Fitting a minibinder to a copper-binding protein

A tryptophan sits in a loop of our target, a copper-binding protein from Alphaproteobacteria. Just past it runs a strand carrying two methionines, a proline and a phenylalanine, giving a greasy patch with lysines nearby. The binder is a helical miniprotein of 70 residues. All structures and effects described here come from computation, and none was measured in an experiment.

Target sequence: MKFAFALVASLAIVGAAQAQDHGGHGGHAGHEASAAAVEGIGVVRAIDAKKASITINHEPIKALNWPQMTMPFKVSDPAVLANVKVGAKVRFTLKDKKITAIRPF

Starting binder: MLARIRRLFAFIERVARNRRREAEAAPLLRELRRLRRRAGSGGAFSREERRMIEGYILIAEMLRDWLRSQ

The predicted pose of the binder on its target:
């Protein structure tokens, strides 16, 4: 018996972003209050801008029942990485399995 | 009890550090989903343990997706 991986909605926690000054994707989002993005805090360990990837040693994230760990993340847009440096402590927003924003802690 | 979950977590962290092991992420995800089914139907796990299993499933899915994008 094969395991089908088609279209599993196991990430019901994350919805579309509300920011829309850049045009194109805020208009169809219906998640005003319920399907919120999750925030994390951690120290940046590696950045690979060509692969739109960042590795973070993050503190526990209670909303996801995650312990402290070092994990690679995809970012939703390479521009998210523009001002991020290895070694920086950051706040990041996780939505739809991707980091959508990174800010200084 | 929790020892099995902890071993799965340690394995997830090892896979996350080894960026070339997509083949290892799929069996791990299958095992975590199997545990979720037993936890939902059997009552052998506490509510806390069930939440941990859900968190680990998300980690494994994100790691699998990340590995595929390399």
């Amino acid at each position: 018996m094969k395991f089908a991986f088609a279209l599993v909605a196991s990430l019901a926690i994350v919805g579309a972003a509300q920011a829309q000054d850049h045009g194109g994707h805020g208009g169809h989002a219906g998640h005003e209050a319920s399907a919120a993005a999750v925030e994390g805090i951690g120290v940046v360990r590696a950045i690979d801008a060509k692969k739109a990837s960042i590795t973070i040693n993050h503190e526990p994230i209670k909303a996801l029942n995650w312990p402290q760990m070092t994990m690679p993340f995809k970012v939703s847009d390479p521009a998210v990485l523009a001002n991020v440096k290895v070694g920086a402590k950051v706040r990041f927003t996780l939505k739809d399995k991707k980091i959508t924003a990174i800010r200084p802690f | 009890m929790l020892a099995r979950i902890r071993r799965l977590f340690a394995f997830i962290e090892r896979v996350a550090r080894n960026r070339r092991r997509e083949a290892e992420a799929a069996p791990l995800l299958r095992e975590l989903r199997r545990l979720r089914r037993r936890a939902g139907s059997g009552g052998a796990f506490s509510r806390e343990e069930r939440r941990m299993i859900e968190g680990y499933i998300l980690i494994a899915e994100m790691l699998r997706d990340w590995l595929r994008s390399q």

In the starting model, the binder's third helix supplies most of the interface. Its Leu58, Ile59 and Met62 gather around target Trp66, the backbone of its Gly55 hydrogen-bonds to that tryptophan, and its Glu61 forms a salt bridge with target Lys97. The binder happens to have a Trp66 of its own. Every replacement is made in the binder, and each design is compared with the current lead, initially the starting sequence.

Problem: Does Ile59Arg leave the binder's predicted affinity intact?

Solution: No, predicted affinity drops. Ile59, in the third helix, lies against target Trp66, Met69 and Met71. Arginine reaches the same residues, but the binder docks differently. A charged group probably suits this oily pocket less well than a branched hydrocarbon does. Ile59 stays.

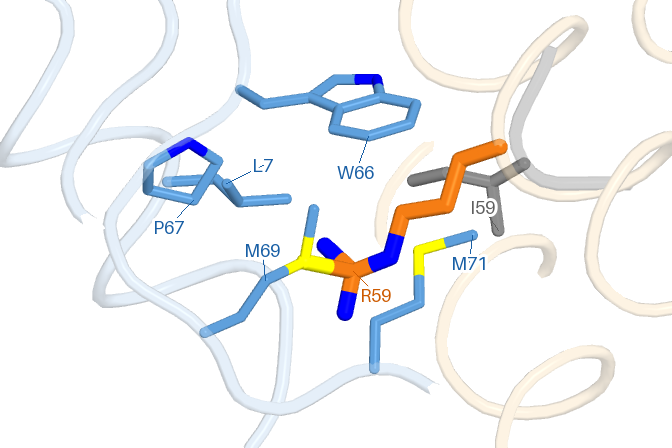
Ile59Arg near target Trp66, Met69 and Met71, with the old binder overlaid on the new pose; in the close-ups, the old side chain is gray, the new one orange and target residues blue. Each close-up shows one of several predicted models, with close polar atoms joined by dashes; the text counts only contacts that most of the models share.

Problem: Can you tell me whether Tyr56Met + Glu61Asp improves or worsens modelled binding?

Solution: Neither; it looks neutral. In the third helix, Tyr56 only grazes target Pro67, and methionine makes no lasting contact. Asp61 is shorter than glutamate but keeps the salt bridge to target Lys97, even in a different docking arrangement. Either acid seems able to serve, and the current lead is unchanged.

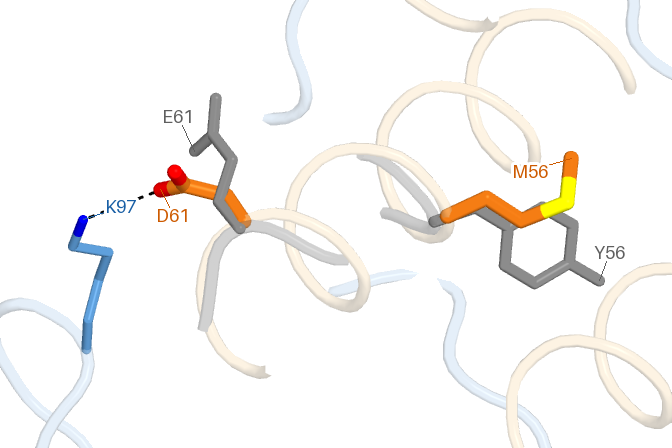
Glu61Asp and Tyr56Met with target Lys97, the old binder overlaid on the new pose.

Problem: Is the predicted effect of Glu22Val + Trp66Tyr on affinity positive, negative, or null?

Solution: Positive. Position 22, in a binder loop, has no regular contact as either residue. In the third helix, Trp66 hydrogen-bonds to target Ser53 and rests on Pro72, Phe73 and Lys74. Tyrosine sits against Ser53, Pro72 and Lys74 without that bond. The binder moves, bringing its Ala16 onto target Met71 and taking its Arg51 off target Asn65. The smaller ring may allow a better seating, but the two replacements cannot be separated. Both enter the current lead.

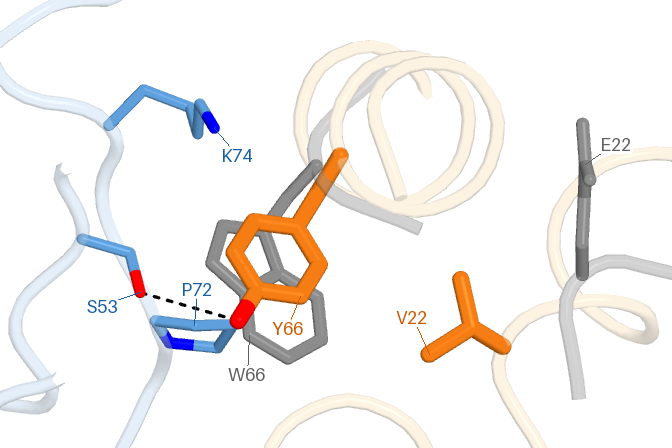
Trp66Tyr and Glu22Val with target Ser53, Pro72 and Lys74, the old binder overlaid on the new pose.

Problem: Does Arg19Glu leave the computed affinity intact?

Solution: Yes, computed affinity is about the same. Arg19, in the binder's loop, hydrogen-bonds to target Thr55. Glutamate gives up that contact, and the binder adjusts its position. The bond may be worth little because water can satisfy both partners. With nothing gained, Arg19 remains.

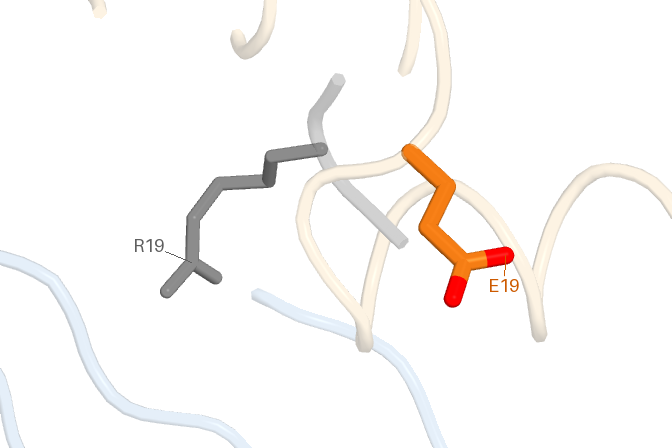
Arg19Glu, with the old binder overlaid on the new pose and no target residue near enough to draw.

Problem: Does Glu48Arg + Tyr66Phe improve or worsen predicted binding?

Solution: Neither; it looks neutral. Position 48, in the third helix, stays off the target with either charge. Phe66 keeps the tyrosine's contacts with target Ser53, Pro72 and Lys74 and adds Phe73. As the binder resettles, its Arg51 regains target Asn65, while its Ser69 loses a hydrogen bond to target Lys74. The ring at 66 seems to matter more than its hydroxyl. Neither replacement is kept.

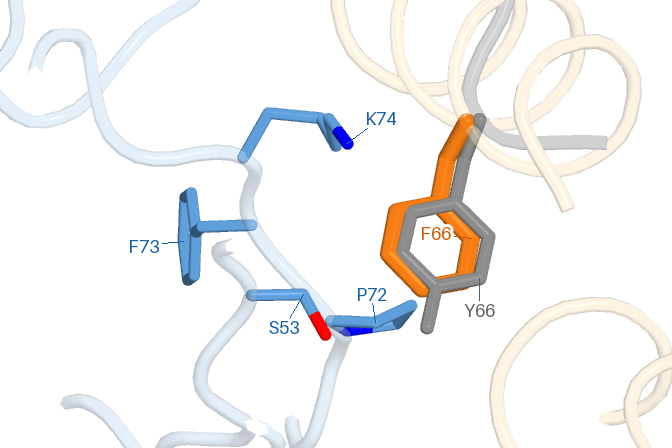
Tyr66Phe with target Ser53, Pro72, Phe73 and Lys74.

Problem: Is the modelled effect of Ala16Tyr + Arg17Lys on affinity positive, negative, or null?

Solution: Negative. In the first helix, Ala16 nestles against target Met71, whereas tyrosine meets Pro72 instead. Lys17 loses the arginine's faint contact with target Thr70. The binder is displaced, and its Tyr66 leaves target Lys74. The ring may be too bulky for the alanine's place, though either replacement could contribute. The current lead stands.

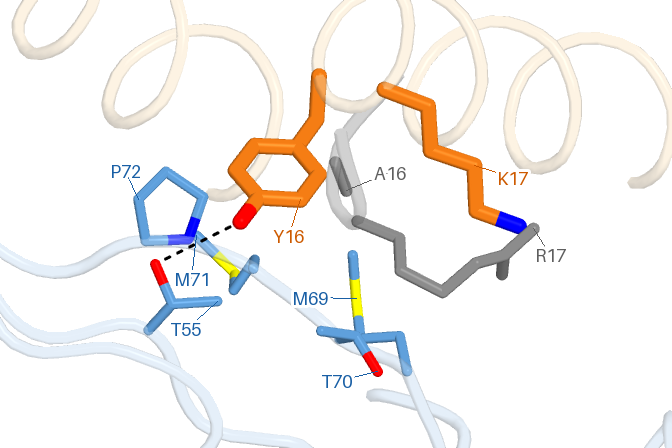
Ala16Tyr and Arg17Lys near target Thr70, Met71 and Pro72.

Problem: Does Ala16Leu preserve the predicted affinity?

Solution: No, predicted affinity drops. Leucine ought to suit a methionine neighbor chemically, yet it loses the alanine's contact with target Met71 and merely brushes Thr70 as the binder moves. This replacement comes alone, so the cost belongs to position 16. A small side chain apparently lets the first helix approach closely in this arrangement, and Ala16 is retained.

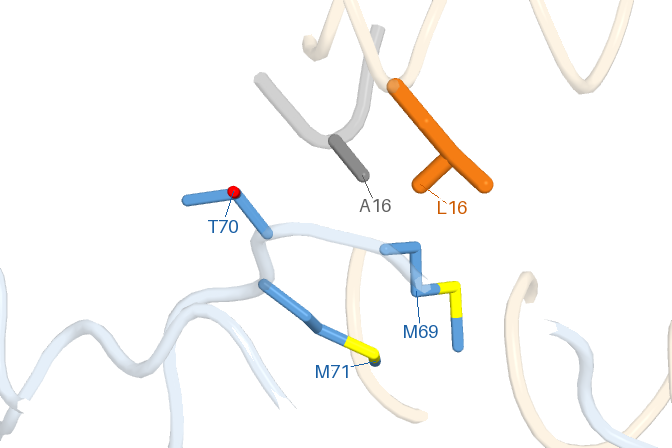
Ala16Leu beside target Met69, Thr70 and Met71.

Problem: Can you tell me whether Ala16Arg + Glu48Arg improves or worsens computed binding?

Solution: It worsens computed binding considerably. Arg16 trades the contact with target Met71 for a hydrogen bond to the backbone of Thr70, and the binder takes up another orientation. Position 48 still does not engage the target. Since Glu48Arg was part of a neutral pair earlier, the long, charged Arg16 is the likelier cause. Both are discarded.

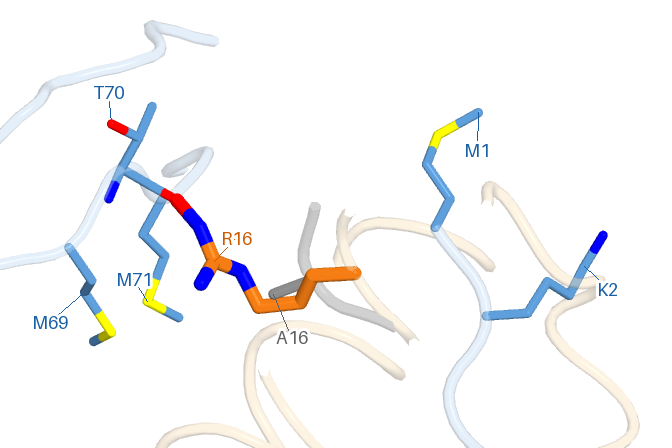
Ala16Arg near target Met69, Thr70 and Met71, the old binder overlaid on the new pose.

Problem: Is the predicted effect of Ala16Glu + Tyr56Leu on affinity positive, negative, or null?

Solution: Strongly negative. Glu16 lies against target Pro72 instead of Met71, and the binder slides. Leu56 also loses the contact that Tyr56 makes with target Pro67 in the current lead, so the blame may be shared. Still, aromatic, aliphatic, basic and acidic replacements at 16 all lose Met71, which suggests size as the common difficulty. Neither replacement is adopted.

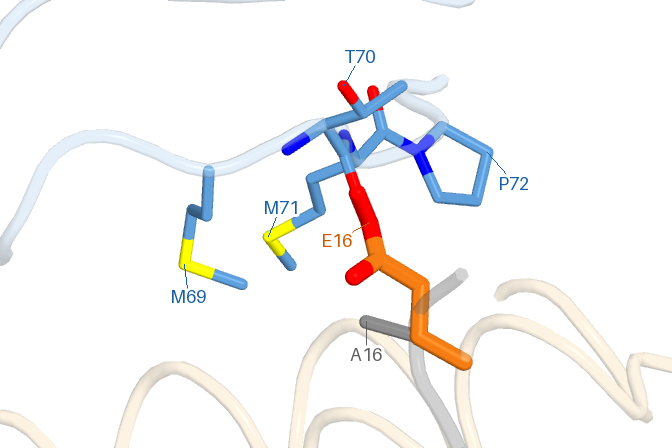
Ala16Glu near target Met71 and Pro72, the old binder overlaid on the new pose.

Problem: Does Ala23Phe leave the modelled affinity intact?

Solution: No, modelled affinity actually increases. Neither alanine nor phenylalanine at this loop position holds a contact with the target here. The binder repositions, and its Arg51 returns to target Asn65. The ring might influence the loop's shape, but its contacts do not explain the gain. Phe23 joins the current lead.

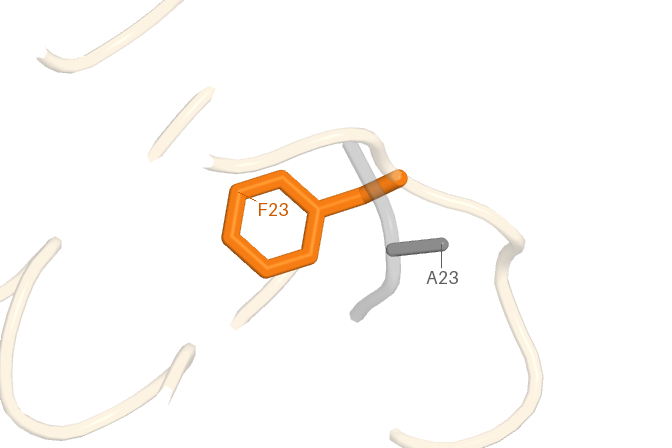
Ala23Phe, with the old binder overlaid on the new pose and no target residue close enough to show.

Problem: Does Phe9Leu + Ile57Ser improve or worsen predicted binding?

Solution: It improves predicted binding. Position 9 in the first helix and position 57 in the third are both off the target, in the current lead and after replacement. The binder docks in a new way, with its loop along the target's strand: Val22 meets Pro72, Phe23 meets Met71, and Glu24 pairs backbone to backbone with Thr70. Trimming two hydrophobic side chains may change how the helices fit together, but that is conjecture, and neither can be credited alone. Both are carried forward.

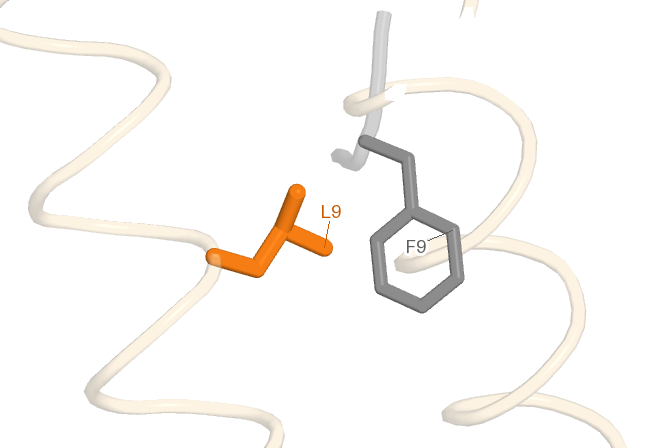
Phe9Leu, with the old binder overlaid on the new pose and no target residue within drawing range.

Problem: Is the computed effect of Arg51Thr on affinity positive, negative, or null?

Solution: Null. Arg51, in the third helix, now only skims target Asn65, and threonine does the same. So marginal a contact seems to need neither length nor charge. The current lead keeps its arginine.

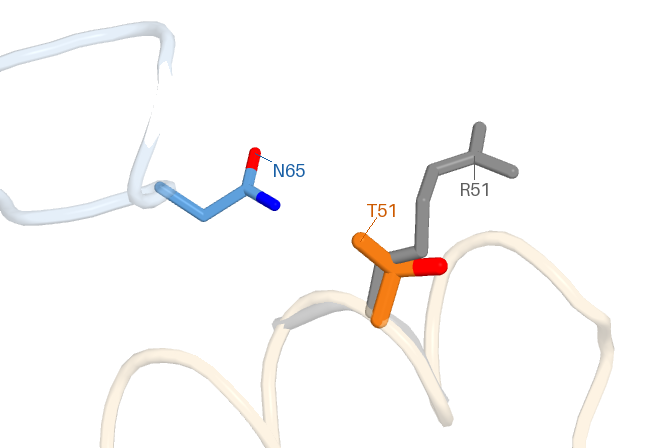
Arg51Thr next to target Asn65.

Problem: Does Ser69Tyr leave the predicted affinity intact?

Solution: Yes, predicted affinity is intact. At the end of the third helix, Ser69 lightly touches target Lys51 and Lys74. Tyrosine settles more fully against Lys74, as rings often do along a lysine's hydrocarbon stem. Extra contact at this rim appears to add little, so Ser69 stays.

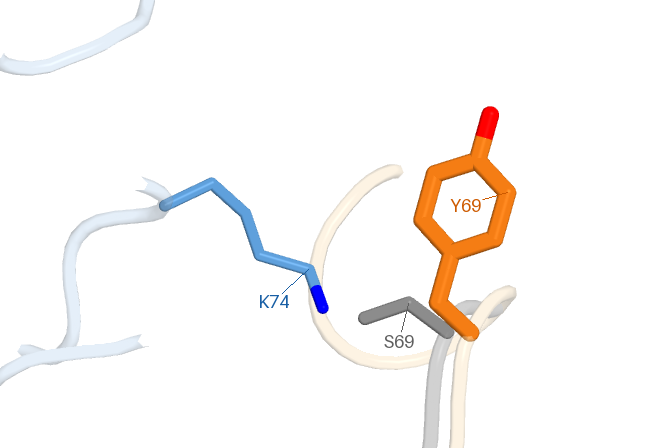
Ser69Tyr next to target Lys74.

Problem: Can you tell me whether Phe23Trp + Gly55Phe improves or worsens modelled binding?

Solution: It worsens modelled binding. Trp23 lands on target Pro72, leaving the phenylalanine's place on Met71. Binder Val22 loses Pro72 and Ala25 loses Met69, while binder Leu28 and Leu63 pick up Met69 and Met71, respectively. In the third helix, Phe55 keeps the backbone hydrogen bond to target Trp66 and reaches target Leu64, which binder Leu58 loses. Both larger side chains seem to displace existing contacts, and either could be costly. Neither is kept.

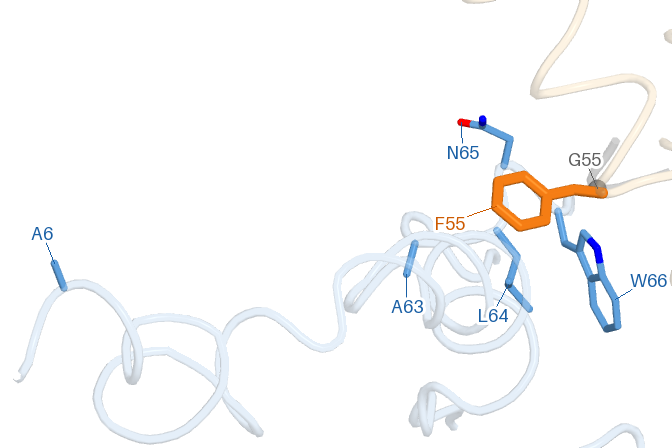
Gly55Phe near target Leu64, Asn65 and Trp66.

Problem: Is the predicted effect of Phe23Tyr + Glu24Asp on affinity positive, negative, or null?

Solution: Negative. Like tryptophan, Tyr23 moves from target Met71 to Pro72. Asp24 keeps the backbone hydrogen bond to target Thr70 but loses the glutamate's snug fit against it. Again binder Val22 and Ala25 lose their partners and Leu28 and Leu63 reach the methionines, and binder Pro27 now meets target Gln68. The repeated pattern suggests that a larger ring with a polar group rearranges the loop, although neither design isolates position 23. The current lead is unchanged.

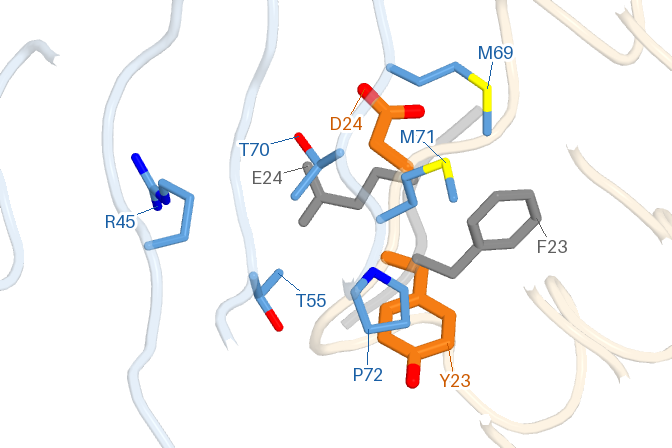
Phe23Tyr and Glu24Asp near target Met69, Thr70, Met71 and Pro72.

Problem: Does Arg7His leave the computed affinity intact?

Solution: Yes, computed affinity is essentially unchanged. Neither side chain at this first-helix position maintains contact with the target, which fits the lack of effect. Arg7 remains.

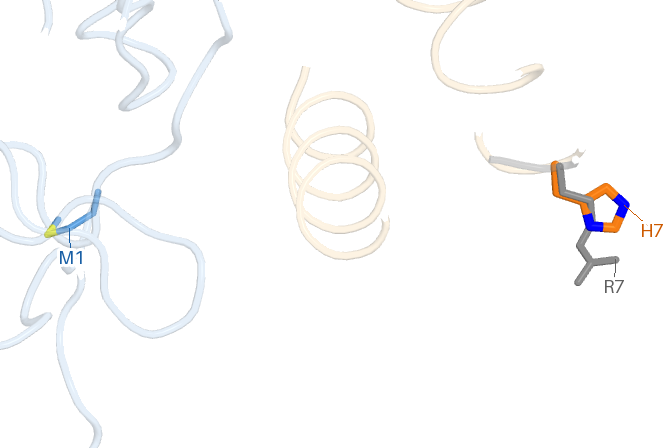
Arg7His with target Met1.

The best design overall carries Phe9Leu + Glu22Val + Ala23Phe + Ile57Ser + Trp66Tyr. It is predicted to bind far better than the starting binder, and its interface is modelled with confidence.

Final binder: MLARIRRLLAFIERVARNRRRVFEAAPLLRELRRLRRRAGSGGAFSREERRMIEGYSLIAEMLRDYLRSQ

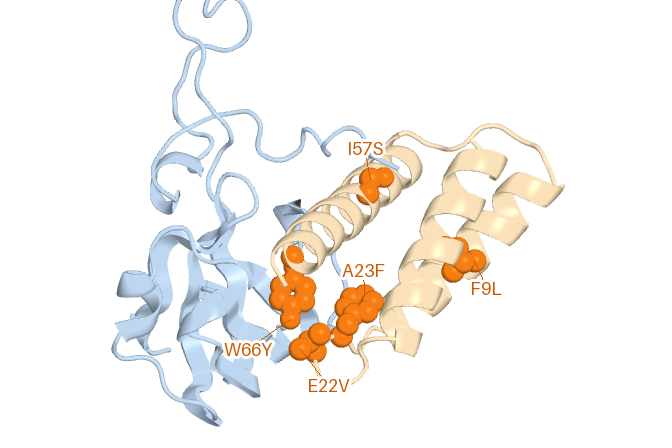
The final complex, with the target pale blue, the binder pale orange and side chains that differ from the start as orange spheres.

For this target, the predictions favor a hydrophobic helix face over the tryptophan and methionines. Binder Leu58, Ile59 and Met62 surround target Trp66, with Met62 also reaching Met71, Phe73 and Leu94, and the backbone of binder Gly55 supplies a hydrogen bond. Binder Leu63 and a single aromatic ring at 66, tyrosine or probably phenylalanine, cover target Pro72. Acids at binder positions 61 and 65 pair with target Lys97.

The favored design also lays its loop along the target's strand, with Val22 on Pro72, Phe23 on Met71, Glu24 backbone-bonded to Thr70 and Ala25 on Met69. Binder positions 7, 51 and 69 tolerate the replacements tried, while the smaller Leu9 and Ser57 are favored as a pair without touching the target.

The predictions argue against arginine at binder position 59 and against anything larger than alanine at 16, at least while that residue faces target Met71. Less certainly, because they were tried only in pairs, they disfavor tryptophan or tyrosine at 23, aspartate at 24 and a bulky ring at 55.